The starting design is an antibody Fv that sits against helices and an adjoining loop of DNA polymerase III subunit delta from Anaerococcus sp. All structures and binding effects described here are computed, and none has been measured.

Target sequence: DEIVTAEDVKDQLNEILNLNIFNLTDALSTKDGKRSIEVYETMRKSGEDLFMIYHMIIRQVRNLIGIKSLGSRGFNDSFMQKALGISPFELRKVKGFARNFSLEELFSLHDTLFDMEVRQKSGSFDMDLEIKILIGKIIK

Starting design: VH: QVQLQESGPGLVKPSETLSLTCAVSGYSISSLYNWGWIRQPPGKGLEWIGSIEFYGGTVYNPSLKSRVTISVDTSKNQFSLKLSSVTAADTAVYYCAGQDFLEPGFGNWGQGTLVTVSS VL: QSVLTQPPSVSAAPGQKVTISCSGSSSDFDSFYVSWYQQLPGTAPKKLIYDDSKRPSGIPDRFSGSKSGTSATLGITGLQTGDEADYYCGTGDIGGRYVFGGGTKLEIK

Backbone model:
Amino acid sequence: DEIVTAEDVKDQLNEILNLNIFNLTDALSTKDGKRSIEVYETMRKSGEDLFMIYHMIIRQVRNLIGIKSLGSRGFNDSFMQKALGISPFELRKVKGFARNFSLEELFSLHDTLFDMEVRQKSGSFDMDLEIKILIGKIIK
Amino acid sequence: QVQLQESGPGLVKPSETLSLTCAVSGYSISSLYNWGWIRQPPGKGLEWIGSIEFYGGTVYNPSLKSRVTISVDTSKNQFSLKLSSVTAADTAVYYCAGQDFLEPGFGNWGQGTLVTVSS
Amino acid sequence: QSVLTQPPSVSAAPGQKVTISCSGSSSDFDSFYVSWYQQLPGTAPKKLIYDDSKRPSGIPDRFSGSKSGTSATLGITGLQTGDEADYYCGTGDIGGRYVFGGGTKLEIK
């Protein structure tokens, strides 16, 4: 007897469409190079939006930075969920992943991602190639 | 396992600068630890002086902020405390300590070094 | 302006249990994990509890922590003479500072 709104349908579709992207960001976050390439190539073959993939990678890098910064200051999980806008489930996963990265590494990755956005606007830019290079940088 | 060791003069004259160094071994100073200085006057409680975060930012106890500088030397894997214009009230055991983002609170401590401010 | 208030001392007999309280003065106390520290005479403090209630590796389960509202509690059961020490709570605050409680001396008869 619930009325399904357009926003409800959009929310459910976003969750379904994000399943493969979480498989990718999880593989990246555990530095699993073989799995990362396999998931990325599967997403490419299925026609996934490469700019969506880019944005989800930078979102993961920002979440990792946020957890390390807020956690080192003693903020609890409830505060971090609210501040980062993530669920308890995602927070638990990202906290586990955070051990695999230094803040120096994460800031370097963030700078790389920002530079990709700037260069994308300059016209001579191959997002597929840039993501493959980025994957190589993350897993090393 | 992370080990911290304080070093520096045990006696400092009033109005001079107290200067201590914490050597870190078993872990890189540029990693995710938050590195702090804590002091304890004889017979009294713990007072946090300040901390330096991985990326070089510092936060200081407001009551001491105008007199405190904390810095990092990554090439030596050390961080340092300078406290200027000391008085007898600055006599204390000084500890360096670190906290991990996944187990917050200072979990690794140096053994402490007594600094006496006296003429 | 965060202040953590602890009783100055508590006492109990060997084998009994004791609790030590830590009261936060600010509304942001709920946003931060509480840690507990043990300082044996003449030694550096040692972290006993983090994340309100978790024990670092090597800390026996007779040490426990909890937090409710603006108060946190350290519990110690099966008291031993070696537990005679000063105990401190500590938290971060919204300004990025760290704050210790005033400390509680545990005396064992």
């Amino acid at each position: 007897d619930e009325i399904v709104t357009a926003e409800d349908v959009k929310d459910q579709l976003n969750e379904i469409l994000n399943l493969n992207i979480f498989n990718l960001t999880d593989a990246l976050s555990t530095k699993d190079g073989k799995r990362s390439i396999e998931v990325y190539e599967t997403m490419r073959k299925s026609g996934e939006d490469l700019f969506m993939i880019y944005h989800m990678i930078i979102r993961q890098v920002r979440n990792l930075i946020g957890i390390k910064s807020l956690g080192s200051r003693g903020f609890n999980d409830s505060f971090m969920q609210k501040a980062l806008g993530i669920s308890p489930f995602e927070l638990r996963k990202v906290k586990g992943f955070a051990r695999n990265f230094s803040l120096e590494e994460l800031f370097s990755l963030h700078d790389t991602l920002f530079d990709m956005e700037v260069r994308q606007k300059s016209g001579s830019f191959d997002m597929d190639l840039e993501i493959k290079i980025l994957i190589g940088k993350i897993i090393k | 396992q992370v080990q911290l060791q304080e070093s520096g003069p045990g006696l400092v004259k009033p109005s001079e600068t107290l200067s201590l160094t914490c050597a870190v071994s078993g872990y890189s100073i540029s990693s995710l630890y938050n590195w702090g200085w804590i002091r304890q006057p004889p017979g009294k409680g713990l007072e946090w002086i300040g901390s330096i975060e991985f990326y070089g930012g510092t936060v200081y106890n407001p009551s001491l902020k105008s007199r405190v500088t904390i810095s990092v030397d990554t090439s030596k894997n050390q961080f340092s405390l300078k406290l200027s214009s000391v008085t007898a009230a600055d006599t204390a055991v000084y500890y360096c300590a670190g906290q991990d983002f996944l187990e917050p609170g200072f979990g690794n401590w140096g053994q402490g070094t007594l600094v006496t401010v006296s003429s | 302006q965060s202040v953590l208030t602890q009783p100055p001392s508590v006492s109990a007999a060997p084998g009994q249990k004791v609790t030590i309280s830590c009261s936060g003065s600010s509304s942001d106390f709920d946003s931060f994990y509480v840690s507990w520290y043990q300082q044996l005479p003449g030694t550096a403090p040692k972290k006993l509890i983090y994340d309100d209630s978790k024990r670092p590796s090597g800390i026996p389960d007779r040490f426990s922590g909890s937090k409710s509202g603006t108060s946190a509690t350290l519990g110690i059961t099966g008291l031993q003479t070696g537990d005679e020490a000063d105990y401190y709570c500590g938290t971060g605050d919204i300004g990025g500072r760290y704050v210790f409680g005033g400390g509680t001396k545990l005396e064992i008869k």

Binder residues are marked HC (heavy chain) or LC (light chain), unmarked residues belong to the target, and numbering is sequential along each chain. In CDR-H3, HC F101 lies against I67, K68, S72 and A98, while HC D100 forms a salt bridge with R99. CDR-L1 follows the target loop, making backbone hydrogen bonds to G74 and N76. Each variant is built on the best design so far, called the parent sequence.

For HC E53->W + HC L102->E, the predicted verdict is much weaker binding. In the parent sequence, HC E53 grazes R73 and HC L102 rests on K95 and R99. The variant cannot be placed reliably, so the effects of added bulk and of removing the leucine remain unresolved.

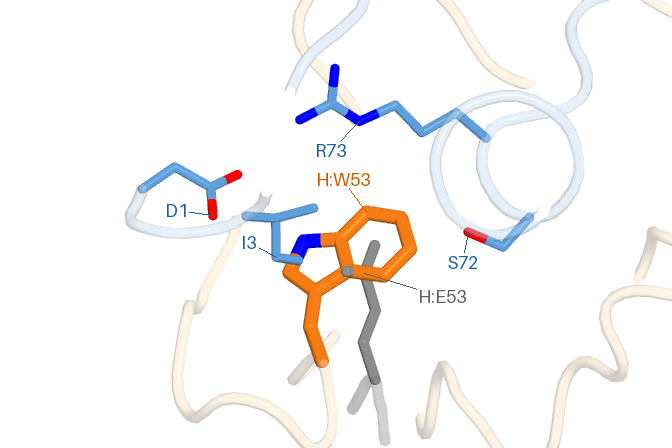
HC E53->W is shown with D1, I3, S72 and R73, the old side chain in gray, the new in orange and target residues in blue. These views use one predicted model apiece and draw its polar contacts as dashes; the text goes by what most predictions agree on, which may be fewer bonds.

The main point about HC Y33->D + LC I94->L is that it strengthens the modelled interaction. The tyrosine has no lasting contact, whereas the aspartate meets L103 and forms a salt bridge with K68. Charge pairing plausibly outweighs the packing lost at LC 94 and HC L32. Both replacements are carried forward.

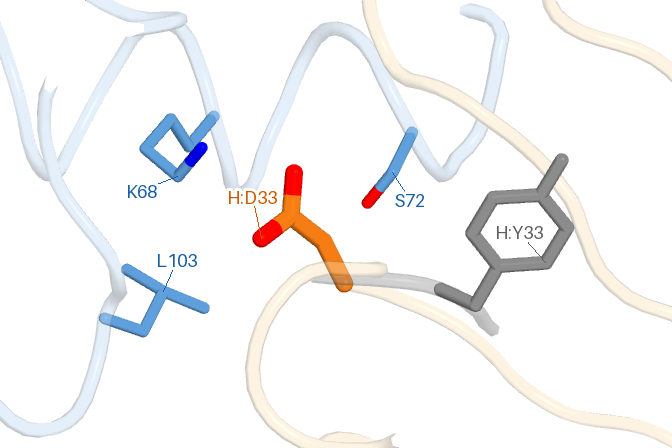
HC Y33->D is shown with K68, S72 and L103.

Introducing HC S30->N + LC Y33->I is expected to lower binding. The asparagine gains a hydrogen bond to E104. The isoleucine keeps the backbone bond to G74 but loses the tyrosine's packing against F75 and, having no hydroxyl, its hydrogen bonds to D77, probably the greater cost.

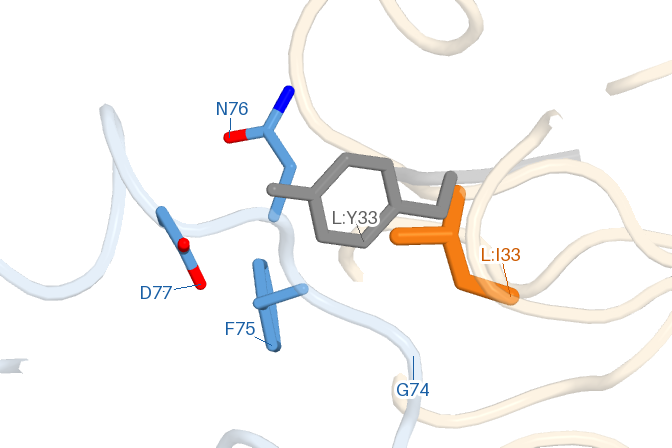
LC Y33->I is shown with G74, F75, N76 and D77.

HC Q99->E + LC G92->N, compared with the parent sequence, produces looser predicted binding. The asparagine reaches R73 and G74, but glutamate lacks the amide with which glutamine donates a hydrogen bond to the S72 backbone. HC D33 also loses its salt bridge, so the new packing appears insufficient compensation.

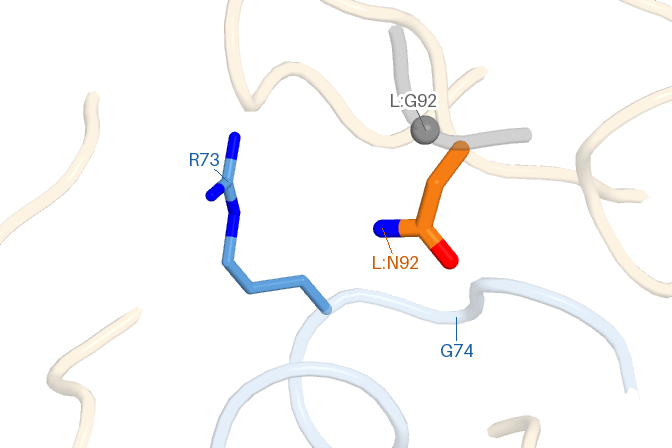
LC G92->N is shown with R73 and G74.

Should HC D33->N + LC F32->V be made, recognition is predicted to deteriorate. Neutral asparagine hydrogen-bonds to the K68 backbone but cannot pair with its charge, and the smaller valine keeps F75 while losing G74. Either loss could account for the result.

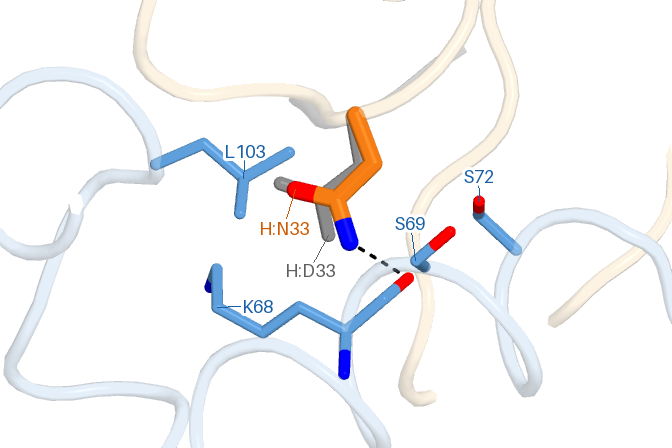
HC D33->N is shown with K68, S69, S72 and L103.

The computed verdict on HC N34->Q + LC Y33->G is that binding worsens. Glutamine only brushes S72. Glycine preserves the backbone bond to G74 but has no side chain to meet F75, N76 or D77, and the salt bridge from HC D33 disappears too.

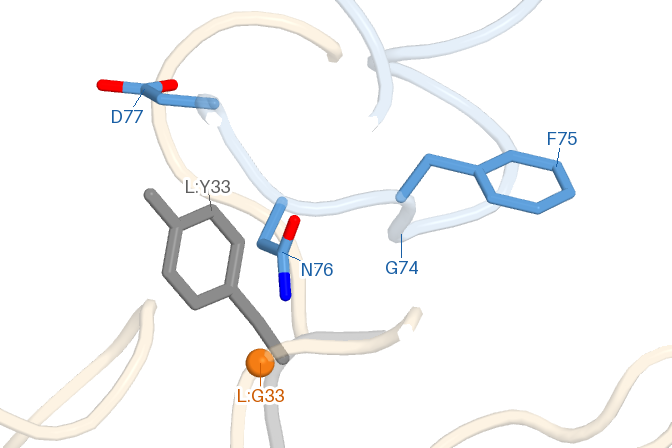
LC Y33->G is shown with G74, F75, N76 and D77.

What matters about HC D100->Y + LC G92->T is that it greatly weakens the predicted interaction. It removes the charge that pairs with R99 and puts a branched side chain in place of a glycine near R73. Both could be disruptive, but no dependable pose emerges to show how.

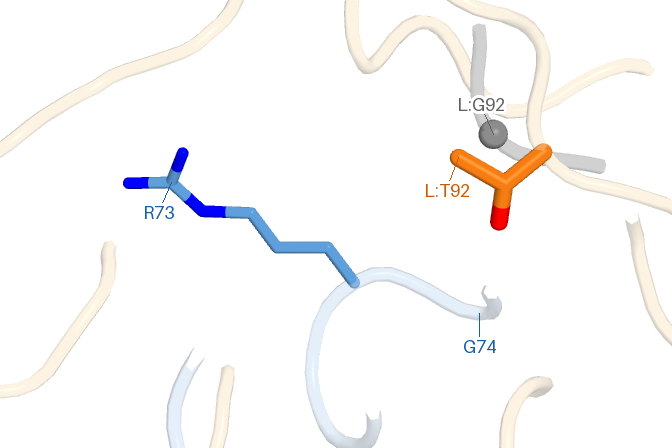
LC G92->T is shown with R73 and G74.

Introducing HC N34->L + LC R97->G is predicted to raise binding. Leucine settles against S72 and R73, which asparagine only skims, suggesting that a nonpolar side chain fits this surface more closely. LC 97 has no persistent contact before or after, although removing a positive charge might help near such a basic patch. Both replacements enter the parent sequence.

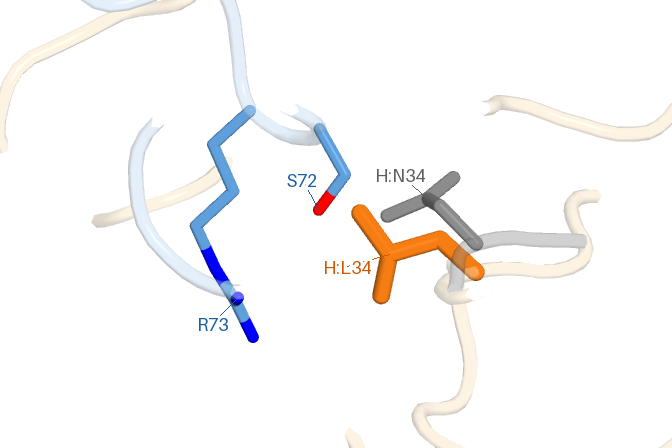
HC N34->L is shown with S72 and R73.

Relative to that parent sequence, HC E53->F + HC Q99->E gives looser modelled binding. HC E53 by now hydrogen-bonds to S69 and forms a salt bridge with R73, whereas phenylalanine offers only packing against R73. Glutamate at HC 99 makes glancing contacts and again accompanies a decline, though its share cannot be separated.

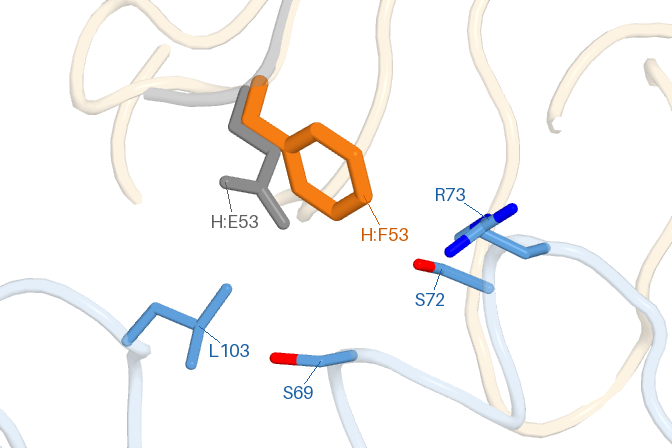
HC E53->F is shown with S69, S72, R73 and L103.

Should HC E53->D + HC Y55->R be made, recognition is expected to improve. The shorter aspartate gives up the bonds to S69 and R73, and arginine keeps the tyrosine's contact with F107 but not with E104. The benefit may be indirect, since the intervening HC F54 now lies against hydrophobic L103 and F107. Both replacements are retained.

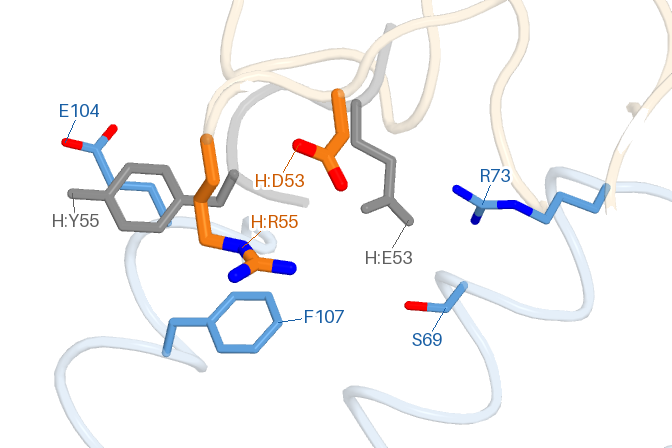
HC E53->D + HC Y55->R is shown with S69, R73, E104 and F107.

For HC F101->L + LC F32->R, the verdict is a large fall in predicted binding. In the parent sequence, HC F101 spans I67, K68, G71, S72, A98 and R99, and LC F32 covers G74 and F75. No reliable pose remains, so the need for either ring's broad, flat surface is an inference.

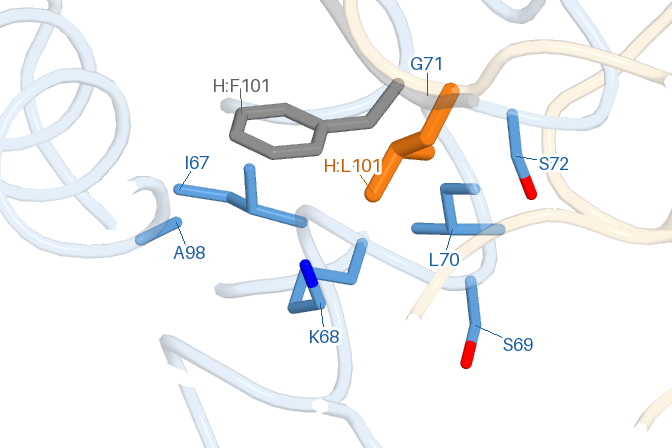
HC F101->L, laid onto the earlier design's pose, is shown with I67, K68, S69, L70, G71, S72 and A98.

The essential result for HC L34->Y + HC Q99->G is a much weaker modelled interaction. Tyrosine contacts S72 in place of the leucine's R73, while glycine forfeits the hydrogen bond to the S72 backbone. Extra bulk and a more flexible CDR-H3 may add to these modest changes.

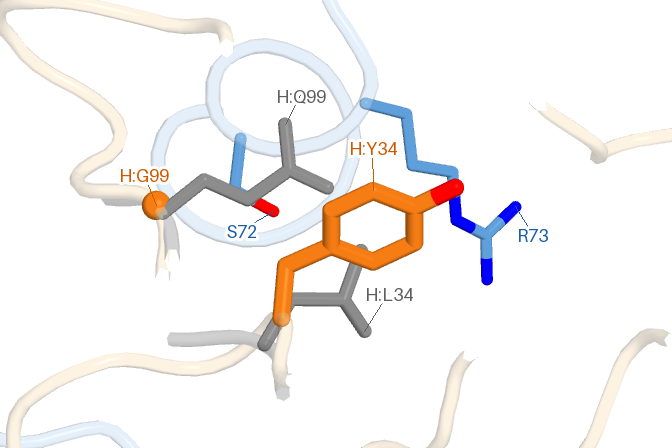
HC L34->Y + HC Q99->G is shown with S72 and R73.

Introducing HC L34->F + LC Y33->A is expected to lower binding sharply. Phenylalanine still meets R73, but alanine loses N76 and the hydrogen bond to D77, and LC D51 now sits close to the like charge of D77. The salt bridge from HC D33 and the contact of HC F101 with I67 also go, suggesting a disturbance across both chains.

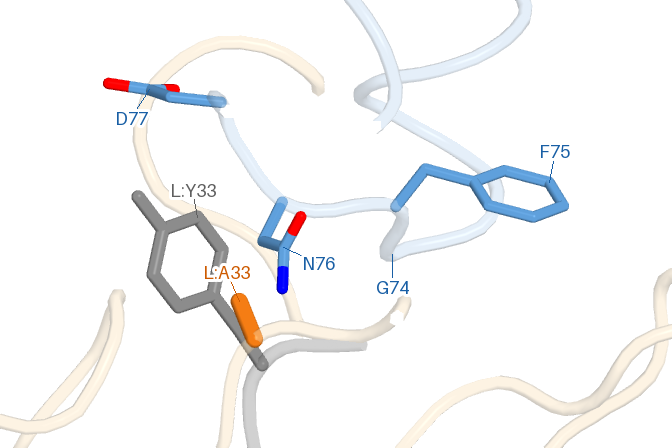
LC Y33->A is shown with G74, F75, N76 and D77.

HC L32->G + LC D52->N, set against the parent sequence, produces tighter predicted binding. Neither original residue holds a stable contact at this stage, the glycine merely grazes L103, and the asparagine makes no lasting contact. HC Q99 even loses its bond to S72, so the contacts do not explain the gain. Both replacements are kept.

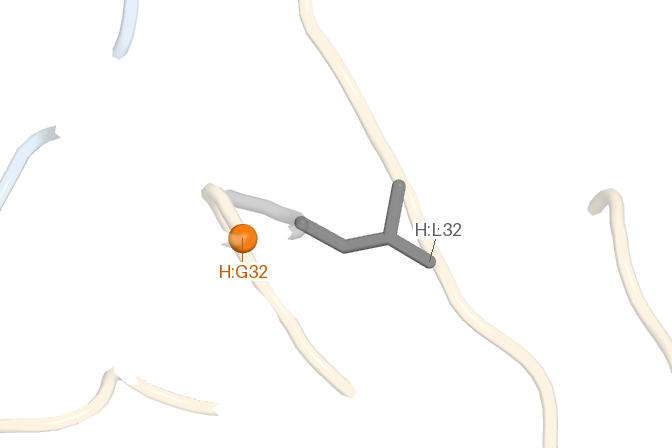
HC L32->G is shown, with no target residue near enough to draw.

Should HC L34->V + HC D100->E be made, computed recognition deteriorates severely. Valine touches both S72 and R73, and the acid at HC 100 only skims the target before and after. HC F101 trades K95 for S72, but these shifts hardly explain so large an effect from two conservative replacements.

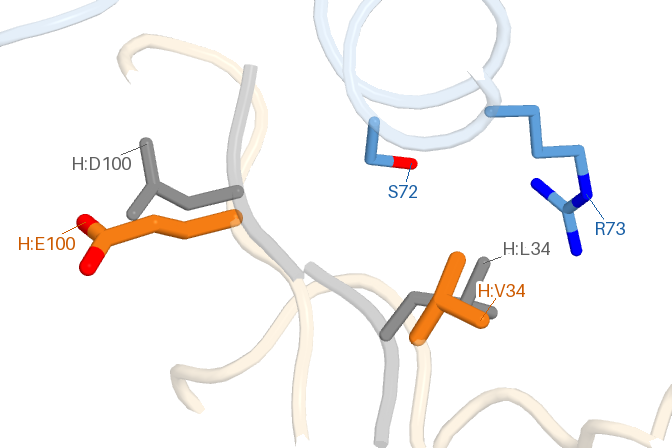
HC L34->V + HC D100->E is shown with S72 and R73.

The verdict on HC S30->T + LC F32->L is that predicted binding holds roughly steady. Threonine retains a hydroxyl and the serine's hydrogen bond to E104. Leucine loses G74 but keeps F75, which LC Y33 and LC L94 now also contact, perhaps in compensation. The parent sequence is unchanged.

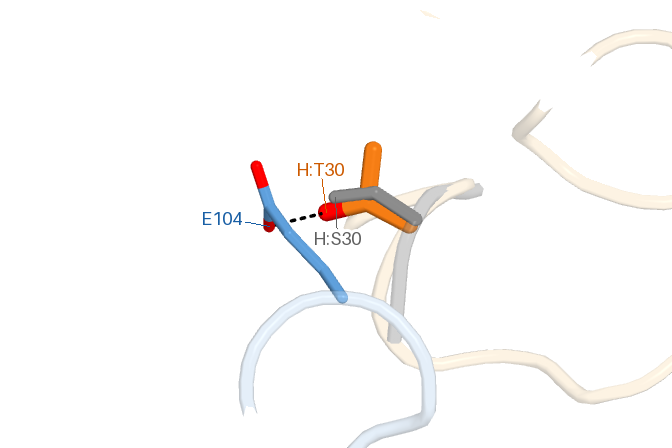
HC S30->T is shown with E104.

The point to note about HC F54->A + LC L94->I is that it leaves the modelled interaction about the same. Alanine surrenders the ring's packing against L103, E104 and F107. This may be offset by isoleucine meeting F75 and F79 and by a new salt bridge from HC R55 to D111. Neither replacement is adopted.

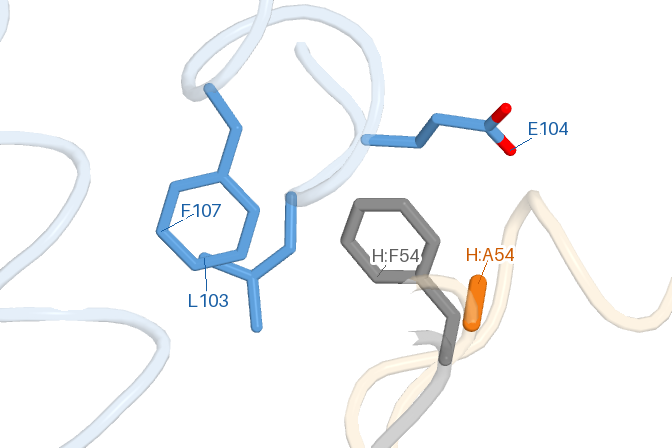
HC F54->A is shown with L103, E104 and F107.

The best design overall carries HC L32->G + HC Y33->D + HC N34->L + HC E53->D + HC Y55->R + LC D52->N + LC I94->L + LC R97->G. It is predicted to bind far better than the starting design, and its interface is modelled with confidence.

Final design: VH: QVQLQESGPGLVKPSETLSLTCAVSGYSISSGDLWGWIRQPPGKGLEWIGSIDFRGGTVYNPSLKSRVTISVDTSKNQFSLKLSSVTAADTAVYYCAGQDFLEPGFGNWGQGTLVTVSS VL: QSVLTQPPSVSAAPGQKVTISCSGSSSDFDSFYVSWYQQLPGTAPKKLIYDNSKRPSGIPDRFSGSKSGTSATLGITGLQTGDEADYYCGTGDLGGGYVFGGGTKLEIK

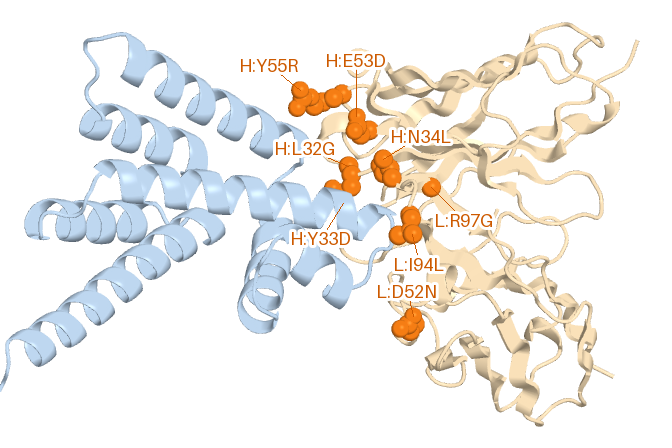
The final complex is shown with the target in pale blue, the binder in pale orange and side chains that differ from the start as orange spheres.

Because every variant pairs two replacements, the preferences of single positions are inferred. On the helical surface, the predictions favor an aromatic HC F101 reaching from I67 to R99, an acidic HC D33 opposite K68, and leucine at HC 34 against R73. Along the target loop, they favor backbone hydrogen bonds from CDR-L1, tyrosine at LC 33 to reach D77, and phenylalanine or leucine at LC 32 over F75. Either small hydroxyl residue at HC 30 suits E104, while HC F54 and HC R55 cover the area around F107, where losing the ring appears tolerable if other contacts form.

The predictions argue against removing the LC Y33 side chain, neutralizing HC D33, or placing glutamate or glycine at HC 99. Aromatic residues or valine at HC 34 occur only in variants with large predicted losses, as does every replacement tried at HC D100, HC F101 and HC L102. They favor keeping that stretch of CDR-H3 intact and refining charge and fit around it.